# Nanobody design against a BlaI/MecI/CopY family regulator

The surface covered by this nanobody spanned helices, strands and loops of a BlaI/MecI/CopY family transcriptional regulator from Bacteroidales, and mixed charged side chains with aromatic and aliphatic ones. All structures and binding effects described here were model predictions, and experiments might show something different.

Target sequence: MEKLTVQEEDAMVLIWQHAPCVVRDVLAFYPEPRPPYTTLASVFKNLERKGYIEARKVGIVYEYTPLLSMREYKSAFLEDWVQTYCEGSYKQLLAFLVNDQRLSRKELKETYKMMEKDGKKS

Starting nanobody: DVQLVESGGGLVQPGGSLRLSCAYSGSVSFIDVVDWYRQAPGKERELVAGIVRSAITGADSTNYADSVKGRFTISRDSAKNTVYLQMNSLKPEDTAVYYCNAVLERPERDLEYWGQGTQVTVSS

Predicted complex (target, then binder):
């Protein structure tokens, strides 16, 4: 997947929250000061070009929906990050989180237990 | 086609008030996206306030630049095809040409319209 700019990522977050949506309605959810309409419209065009959203014509405007879920986006982002900074090793990422005290031993144990229950391959 | 006519500018003392009007007419009866911009001498044009009608609810949503929040109020009178910018507690820094901007959404390309501008001068 082609990477998103900060502006594109900000828009995608709102699109995931509010889809199906039109540009002017998404504009209203930006914190003040919000971008000009034409700026956001250009961001939507880029997101469509990059394959993140699709348009459907409704009257004289386009209605947009995501082609990629937020979960799918997070997974792709994490895979790229792990490849780049952890030599492709999720073990290295997990060790970093525990050693940097971002994940407690209790939390790790609880997470591991959940994965054992839910980790069966389909 | 669409025409935008701004009015209500003028000279005012610091702390004073002005109400700008943007009347629109032409081949449309309503414009969902209307913004006020301003441009001070030697500066870039900046967004001051915007009003956008939701496609879902039909309600207006408003937005303000930090520099005018709490002092300026944008509003709409649909019966008169007019958007207002009420400017209170005016400061010398508010001196600029104020422009009305409207966007008509189109599937292929949005159409953007600008008025000629109205001068606001805040000076003692």
């Amino acid at each position: 997947m082609e990477k998103l700019t900060v502006q594109e990522e900000d828009a995608m977050v709102l699109i995931w929250q509010h889809a199906p949506c039109v540009v002017r309605d998404v504009l209203a959810f930006y914190p003040e000061p919000r971008p000009p309409y034409t700026t956001l419209a250009s961001v939507f065009k880029n997101l469509e070009r990059k394959g993140y959203i699709e348009a459907r014509k409704v009257g004289i405007v386009y209605e947009y929906t995501p082609l990629l879920s937020m979960r799918e986006y997070k997974s792709a982002f994490l895979e790229d990050w792990v490849q780049t900074y952890c030599e492709g090793s999720y073990k290295q990422l997990l060790a970093f989180l525990v050693n940097d005290q971002r994940l407690s031993r209790k939390e790790l144990k609880e997470t591991y237990k959940m994965m054992e229950k839910d980790g069966k391959k389909s | 086609d669409v025409q935008l006519v701004e009015s209500g500018g003028g000279l005012v003392q610091p702390g004073g008030s002005l109400r700008l009007s943007c009347a629109y007419s032409g081949s449309v009866s309503f414009i969902d996206v209307v913004d006020w911009y301003r441009q001070a001498p030697g500066k870039e044009r900046e967004l001051v306030a915007g009003i956008v009608r939701s496609a879902i609810t039909g309600a207006d949503s408003t937005n303000y630049a930090d520099s005018v929040k709490g002092r300026f109020t944008i509003s709409r009178d649909s019966a008169k095809n007019t958007v207002y910018l009420q400017m209170n507690s005016l400061k010398p820094e508010d001196t600029a040409v104020y422009y009305c901007n409207a966007v008509l959404e189109r599937p292929e390309r949005d159409l953007e319209y600008w008025g000629q501008g109205t001068q606001v001068t805040v000076s003692s």

Residues are numbered sequentially along each chain, without an antibody numbering scheme. Every change was made in the binder, and each round was built on and compared with the best design so far.

## Round 1: Arg53→Phe + Arg106→Ile

Arg53, in CDR2, formed a backbone hydrogen bond to target Arg24, while Arg106, in CDR3, only grazed target Ile60. Computed binding went down sharply, and the starting design stayed in place.

The variant could not be placed on the target with confidence. Neither arginine side chain had made much contact, so the old interface did not explain the loss.

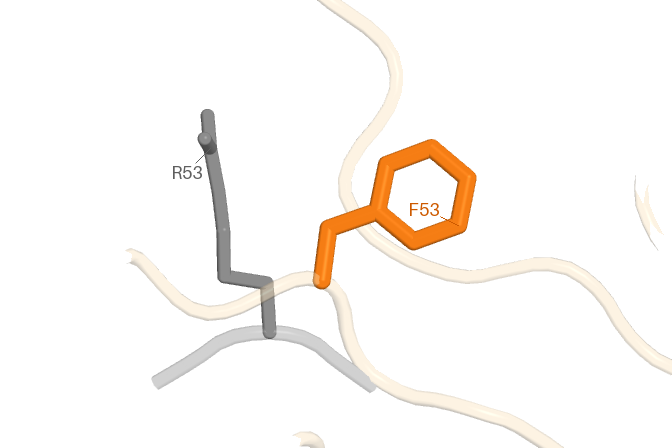
Arg53→Phe laid onto the earlier pose, with the old side chain gray and the new one orange; target residues, blue in these close-ups, are too distant to be drawn. Throughout, dashed lines are the polar contacts of just the one model drawn; the discussion ignores those that don't recur across predictions.

## Round 2: Val52→Ile + Ala55→Phe

In CDR2, Val52 rested against target Arg24, and the backbone of Ala55 hydrogen-bonded to target Asp25. Computed binding went up, and both changes were carried forward.

Ile52 reached the target's Leu27, Ala28 and Arg34 as well as Arg24. Phe55 kept the backbone bond and lay against target Val22, Arg24 and Val61. The larger side chains probably buried more nonpolar surface, though their separate contributions were unknown.

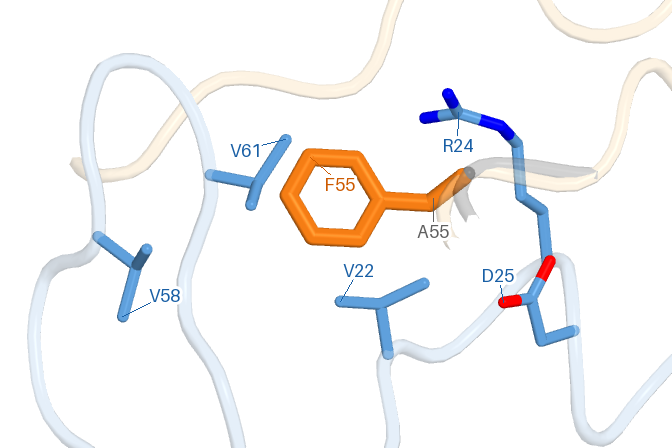
Ala55→Phe with target Val22, Arg24, Asp25, Val58 and Val61.

## Round 3: Asp35→Ser + Phe55→Tyr

Asp35, in CDR1, formed a salt bridge with target Arg34, and Phe55 covered target Val22, Arg24 and Val61. The pair was far inferior by the predicted score and was dropped.

No reliable binding pose emerged. Serine cannot supply the charge for a salt bridge, which was a plausible cause, but this round could not separate that from the added hydroxyl at position 55.

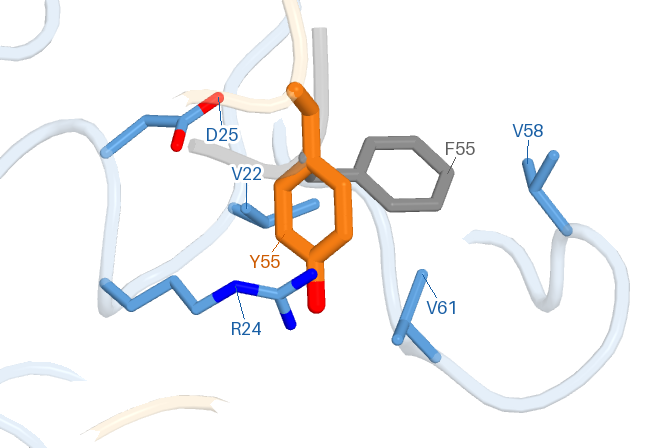
Phe55→Tyr laid onto the earlier pose, with target Val22, Arg24, Asp25, Val58 and Val61.

## Round 4: Ile52→Asp

Ile52 sat among the target's Arg24, Leu27, Ala28 and Arg34. With aspartate there, computed binding went down steeply, so isoleucine was retained.

The model found no convincing arrangement for the complex. Although two arginines were nearby, the site probably called for nonpolar contact with leucine, alanine and the arginines' hydrocarbon stems. A short carboxylate offers little of that and is costly to bury.

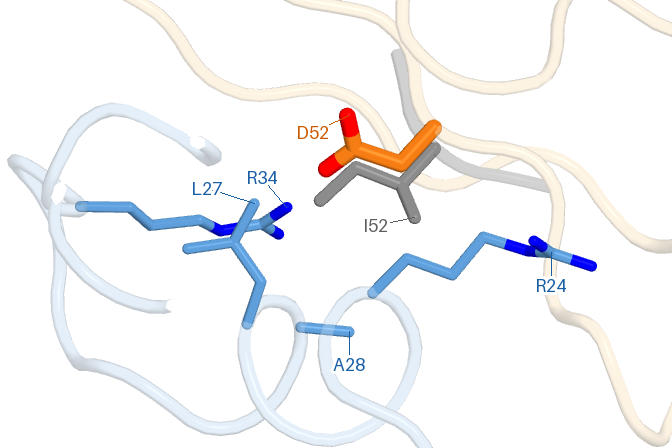
Ile52→Asp with target Arg24, Leu27, Ala28 and Arg34.

## Round 5: Pro107→Ala

Pro107, in CDR3, lay against the target's Lys57, Ile60, Val61 and Tyr62. The alanine variant was superior by the predicted score and became the best design so far.

Ala107 still touched Lys57, Val61 and Tyr62, and its backbone now hydrogen-bonded to that of Ile60. Binder Glu105 also gained contact with target Val61, and binder Arg106 with target Ile60. Proline lacks an amide hydrogen, so replacing it probably let the loop pair with the target's backbone.

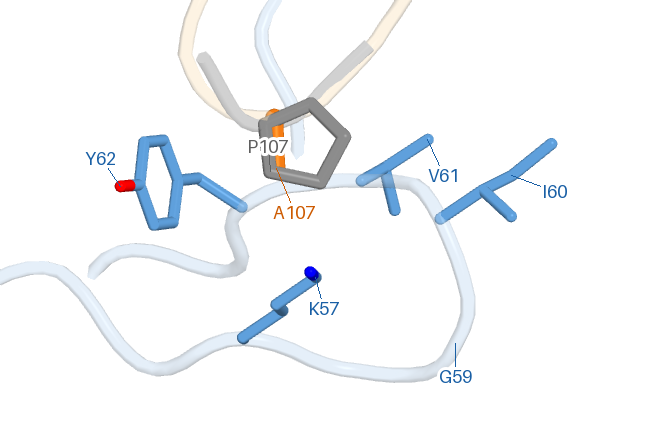
Pro107→Ala with target Lys57, Gly59, Ile60, Val61 and Tyr62.

## Round 6: Phe55→Leu + Asp110→Thr

Phe55 touched target Val22, Arg24 and Val61, while Asp110, in CDR3, leaned on target Tyr37 and hydrogen-bonded to it. Computed binding went down, and neither change was kept.

Leu55 no longer reached Val61, Thr110 touched Tyr37 without the hydrogen bond, and binder Val33 lost contact with target Arg24. Thinner packing may have been responsible, but neither change could be singled out.

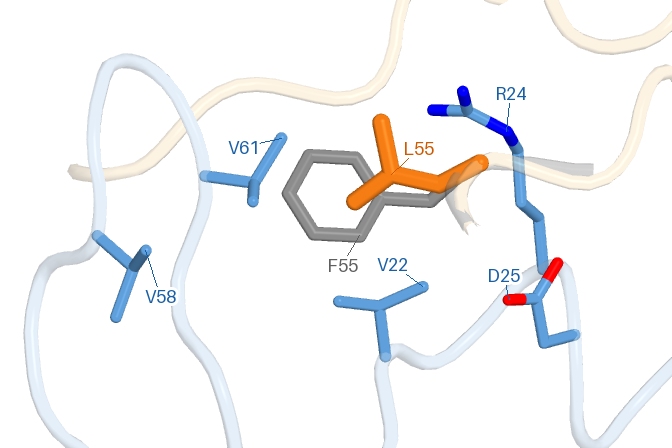
Phe55→Leu with target Val22, Arg24, Asp25, Val58 and Val61.

## Round 7: Ser54→Lys

Ser54, in CDR2, made a hydrogen bond to target Asp25. Lysine left computed binding essentially unchanged, and serine stayed.

Lys54 touched target Ala28 and formed no salt bridge with Asp25, while binder Glu105 lost contact with target Val61. The serine's hydrogen bond appeared dispensable, or else the new packing made up for it.

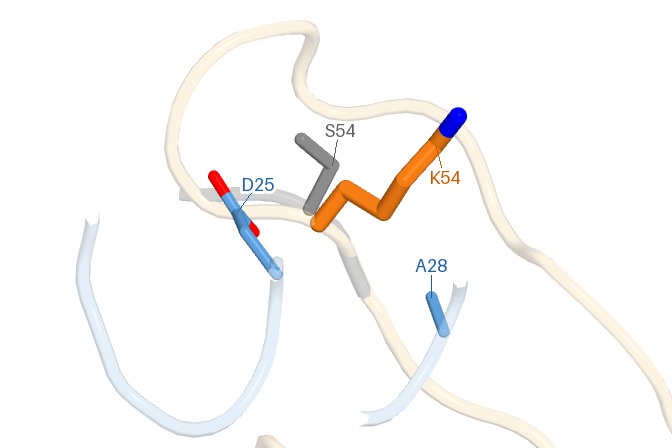
Ser54→Lys with target Asp25 and Ala28.

## Round 8: Asp32→Thr + Phe55→Tyr

Binder Asp32, in CDR1, lay against target Arg24 and formed a salt bridge with it; Phe55 touched the same arginine and target Val22 and Val61. A large drop in computed binding followed, and the variant was set aside.

Tyr55 reproduced the phenylalanine's contacts, whereas Thr32 touched Arg24 without the salt bridge. Binder Val33 gained target Tyr37, and binder Glu105 lost target Val22. The missing charge pair was the likelier cause, although it was not tested alone.

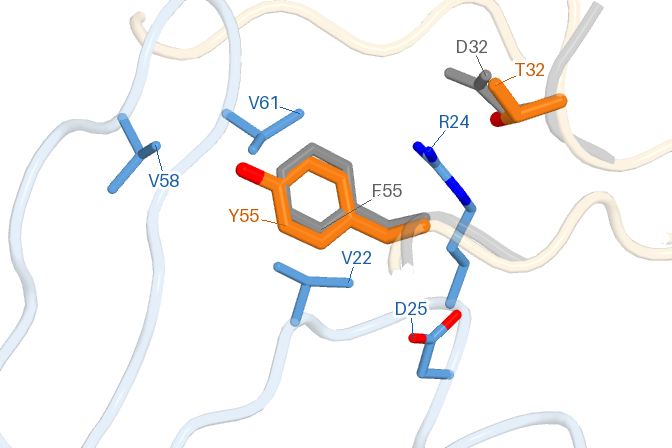
Phe55→Tyr + Asp32→Thr with target Val22, Arg24, Asp25, Val58 and Val61.

## Round 9: Ala107→Tyr + Glu108→Gln

Ala107 touched target Lys57, Val61 and Tyr62 and paired with the backbone of target Ile60. Its neighbor Glu108 hydrogen-bonded to Tyr62. By the predicted score the result was inferior, so both changes were discarded.

Tyr107 kept the alanine's contacts, adding packing against Ile60 and a backbone hydrogen bond to Tyr62, but Gln108 scarcely reached Tyr62. Weaker contact at 108 or the ring's bulk may have outweighed those additions.

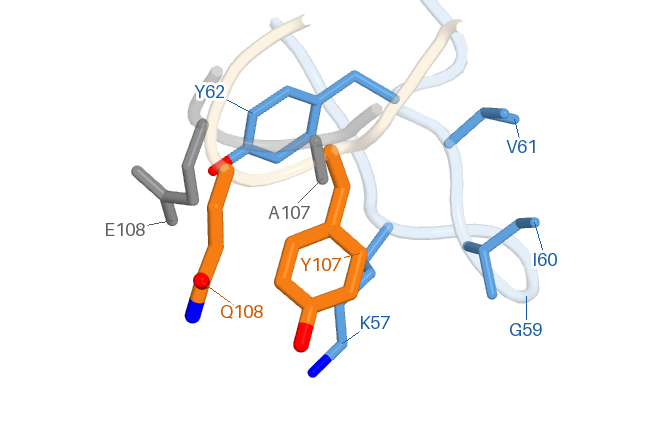
Ala107→Tyr + Glu108→Gln with target Lys57, Gly59, Ile60, Val61 and Tyr62.

## Round 10: Ala107→Phe + Asp110→Thr

Ala107 lay along the target's Lys57, Ile60, Val61 and Tyr62, and Asp110 hydrogen-bonded to target Tyr37. Computed binding went down, leaving the best design so far as it was.

Phe107 preserved the backbone pairing and added packing against Ile60, while Thr110 lost the hydrogen bond. Binder Phe55 gained target Val58, and binder Glu105 lost target Val61. A ring at 107 had again brought no net benefit, though both times it came with a second change.

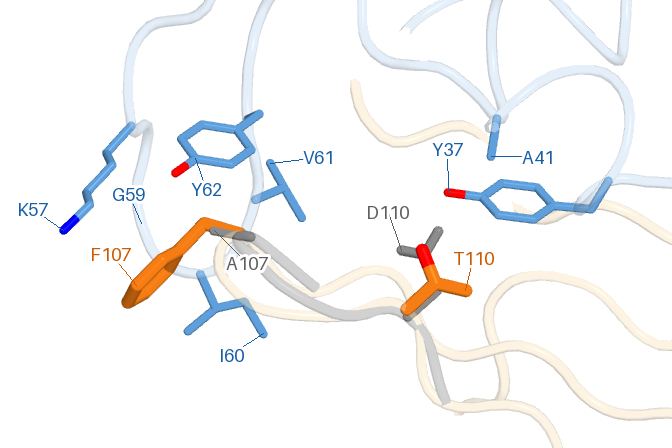
Ala107→Phe + Asp110→Thr with target Tyr37, Ala41, Lys57, Gly59, Ile60, Val61 and Tyr62.

## Round 11: Ile56→Leu + Glu105→Leu

Ile56, in CDR2, made a backbone hydrogen bond to target Asp25. Glu105, in CDR3, formed a salt bridge with target Arg24, hydrogen-bonded to the backbone of target Val23 and Arg24, and touched target Val22, Tyr37 and Val61. This variant proved far inferior by the predicted score and was not kept.

Leu56 retained its backbone bond, but Leu105 was left with only packing against Arg24 and Tyr37, and several neighboring contacts shifted. Losing the glutamate's polar network was the probable cause, since leucine can neither pair with a charge nor accept hydrogen bonds through its side chain.

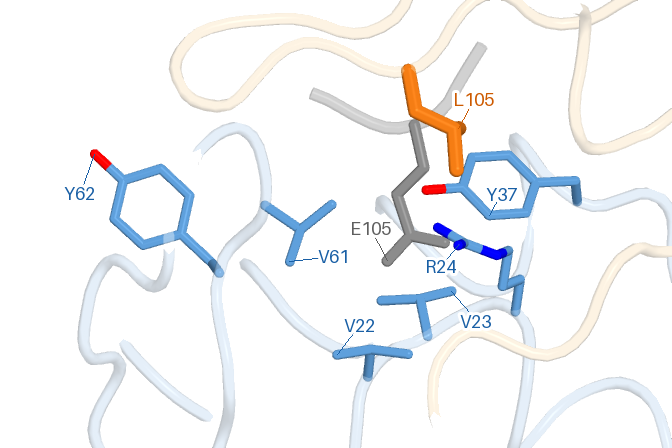
Glu105→Leu with target Val22, Val23, Arg24, Tyr37, Val61 and Tyr62.

## Round 12: Asp110→Tyr

Asp110 rested on target Tyr37 and shared a hydrogen bond with it. Computed binding held about level, and aspartate remained.

Tyr110 gave up the bond but spread across target Tyr37, Thr38 and Ala41. Meanwhile, binder Ala107 lost target Lys57 and Val61, and binder Glu105 also lost Val61. Gains and losses seemed to cancel, suggesting that the hydrogen bond was replaceable.

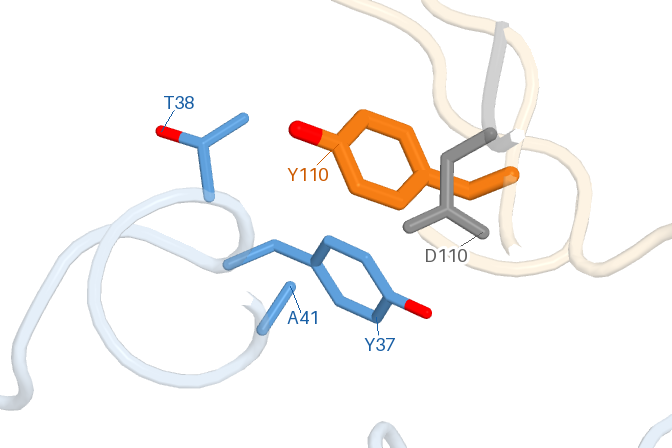
Asp110→Tyr with target Tyr37, Thr38 and Ala41.

## Round 13: Ile52→Trp + Ala107→Gly

Ile52 contacted target Arg24, Leu27, Ala28 and Arg34, while Ala107 touched target Lys57, Val61 and Tyr62. Computed binding went down by a wide margin, and both changes were dropped.

Trp52 met the same residues and added a hydrogen bond to the backbone of Arg24. Gly107 kept only the backbone pairing with target Ile60. In the binder's framework, Asn63 switched hydrogen bonds and Tyr64 lost its bond to target Glu32. The large ring may have displaced the framework, and glycine may have loosened CDR3.

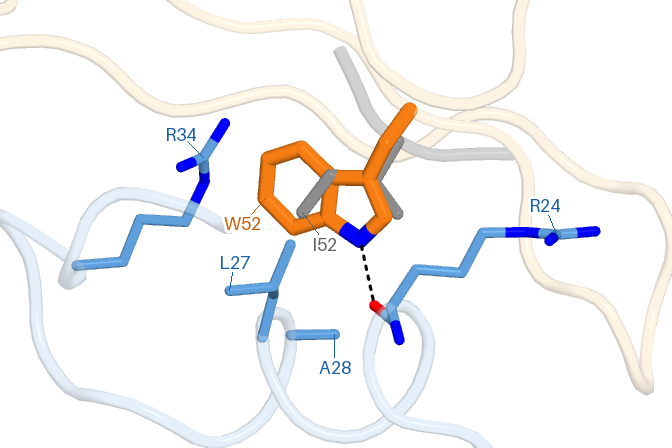
Ile52→Trp with target Arg24, Leu27, Ala28 and Arg34.

## Round 14: Ser54→Leu + Phe55→Tyr

Ser54 hydrogen-bonded to target Asp25, and Phe55 lay over target Val22, Arg24 and Val61. Computed binding went up, making this the best design so far.

Leu54 rested against Asp25. Tyr55 left Arg24, kept Val22, Val61 and its backbone bond to Asp25, and now touched and hydrogen-bonded to target Glu63. Binder Glu108 gained packing against target Tyr62, while binder Glu105 lost Val61. The new hydrogen bond may have helped, though leucine's share was unknown. The result also suggested that the losses in rounds 3 and 8 owed more to removing the aspartates than to Tyr55.

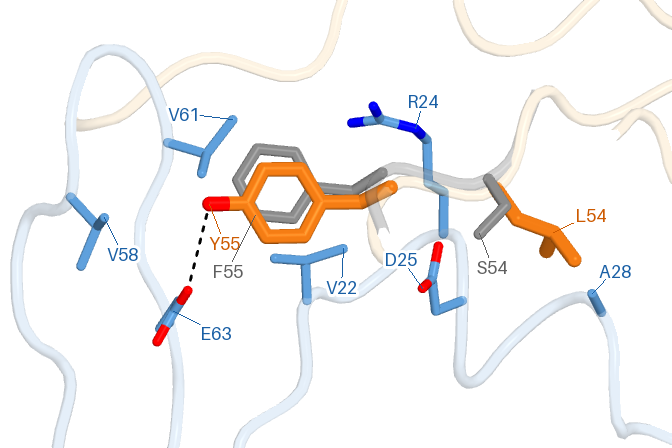
Phe55→Tyr + Ser54→Leu with target Val22, Arg24, Asp25, Ala28, Val58, Val61 and Glu63.

## Round 15: Asp35→Leu + Ile52→Met

Asp35 paired with the charge of target Arg34, and Ile52 touched that arginine along with target Arg24, Leu27 and Ala28. The predicted score marked the variant as far inferior, and it was discarded.

Leu35 only brushed target Pro36 and Tyr37. Met52 and binder Leu47 both lost contact with Arg34, and binder Tyr55 lost its bond to target Glu63. Releasing Arg34 from several sides probably accounted for much of the decline.

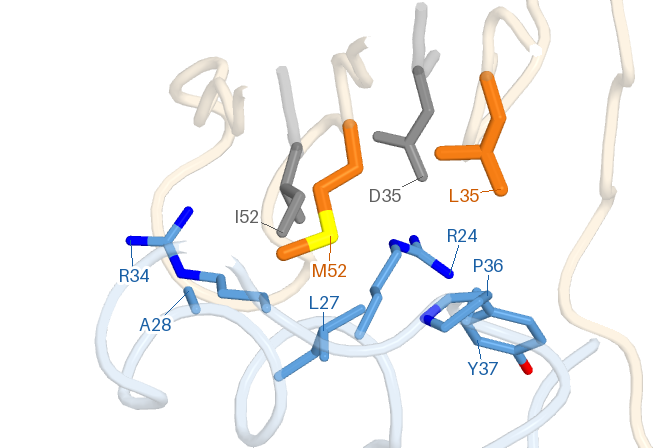
Ile52→Met + Asp35→Leu with target Arg24, Leu27, Ala28, Arg34, Pro36 and Tyr37.

## Round 16: Asp35→Gln

Asp35 held target Arg34 in a salt bridge. With glutamine in its place, computed binding went down, so aspartate was kept.

Gln35 hydrogen-bonded to the backbone of target Tyr37 instead. Binder Ile52 lost contact with Arg34, and binder Asn63 with target Glu32. This single change suggested that a neutral hydrogen bond could not replace the charge pair, consistent with the serine and leucine variants.

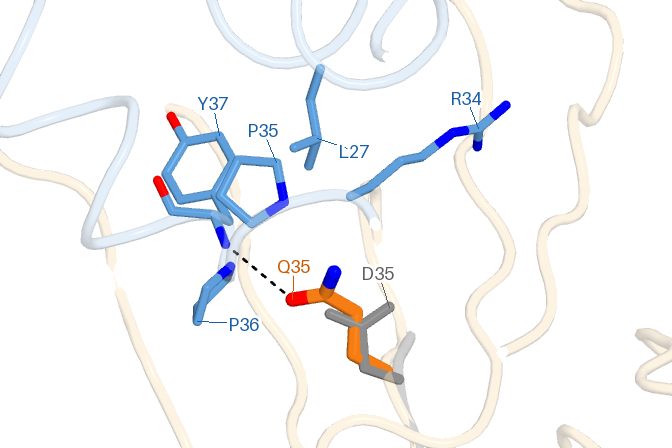
Asp35→Gln with target Leu27, Arg34, Pro35, Pro36 and Tyr37.

## The final design

The round 14 design was the best overall, carrying Val52→Ile + Ser54→Leu + Ala55→Tyr + Pro107→Ala. It was far superior to the start by the predicted score, and its interface was modelled with confidence.

Final nanobody: DVQLVESGGGLVQPGGSLRLSCAYSGSVSFIDVVDWYRQAPGKERELVAGIIRLYITGADSTNYADSVKGRFTISRDSAKNTVYLQMNSLKPEDTAVYYCNAVLERAERDLEYWGQGTQVTVSS

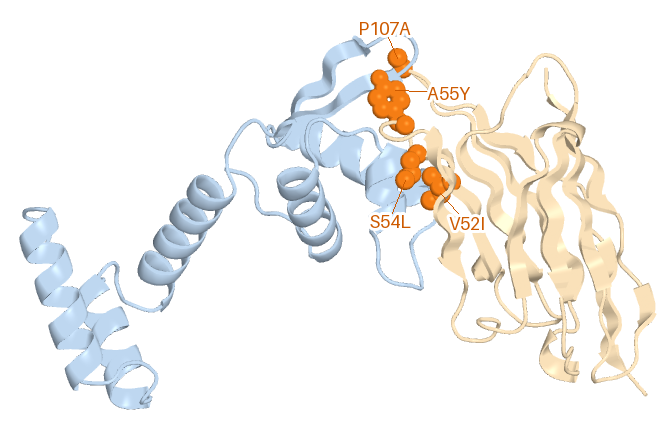
The final complex, with the target pale blue, the binder pale orange and the side chains that differ from the start as orange spheres.

## What this target wants from a binder

The predictions favored acidic side chains facing two target arginines: binder Asp32 and Glu105 at Arg24, and binder Asp35 at Arg34. Every variant that removed one of these charges lost computed binding, although only position 35 was tested alone.

Around these pairs, they favored nonpolar side chains of suitable size. Binder position 52 did best with isoleucine against target Leu27, Ala28 and both arginines. Position 55 suited an aromatic ring over target Val22 and Val61, with tyrosine able to reach target Glu63. At 107, alanine combined light packing with a backbone bond to target Ile60. Positions 54 and 110 were more tolerant.

The predictions argued against neutralizing the three acids, placing aspartate at 52 or keeping proline at 107. Tryptophan or methionine at 52, glycine or a ring at 107, and replacing Arg53 and Arg106 with nonpolar residues also fared poorly, but only as parts of paired changes.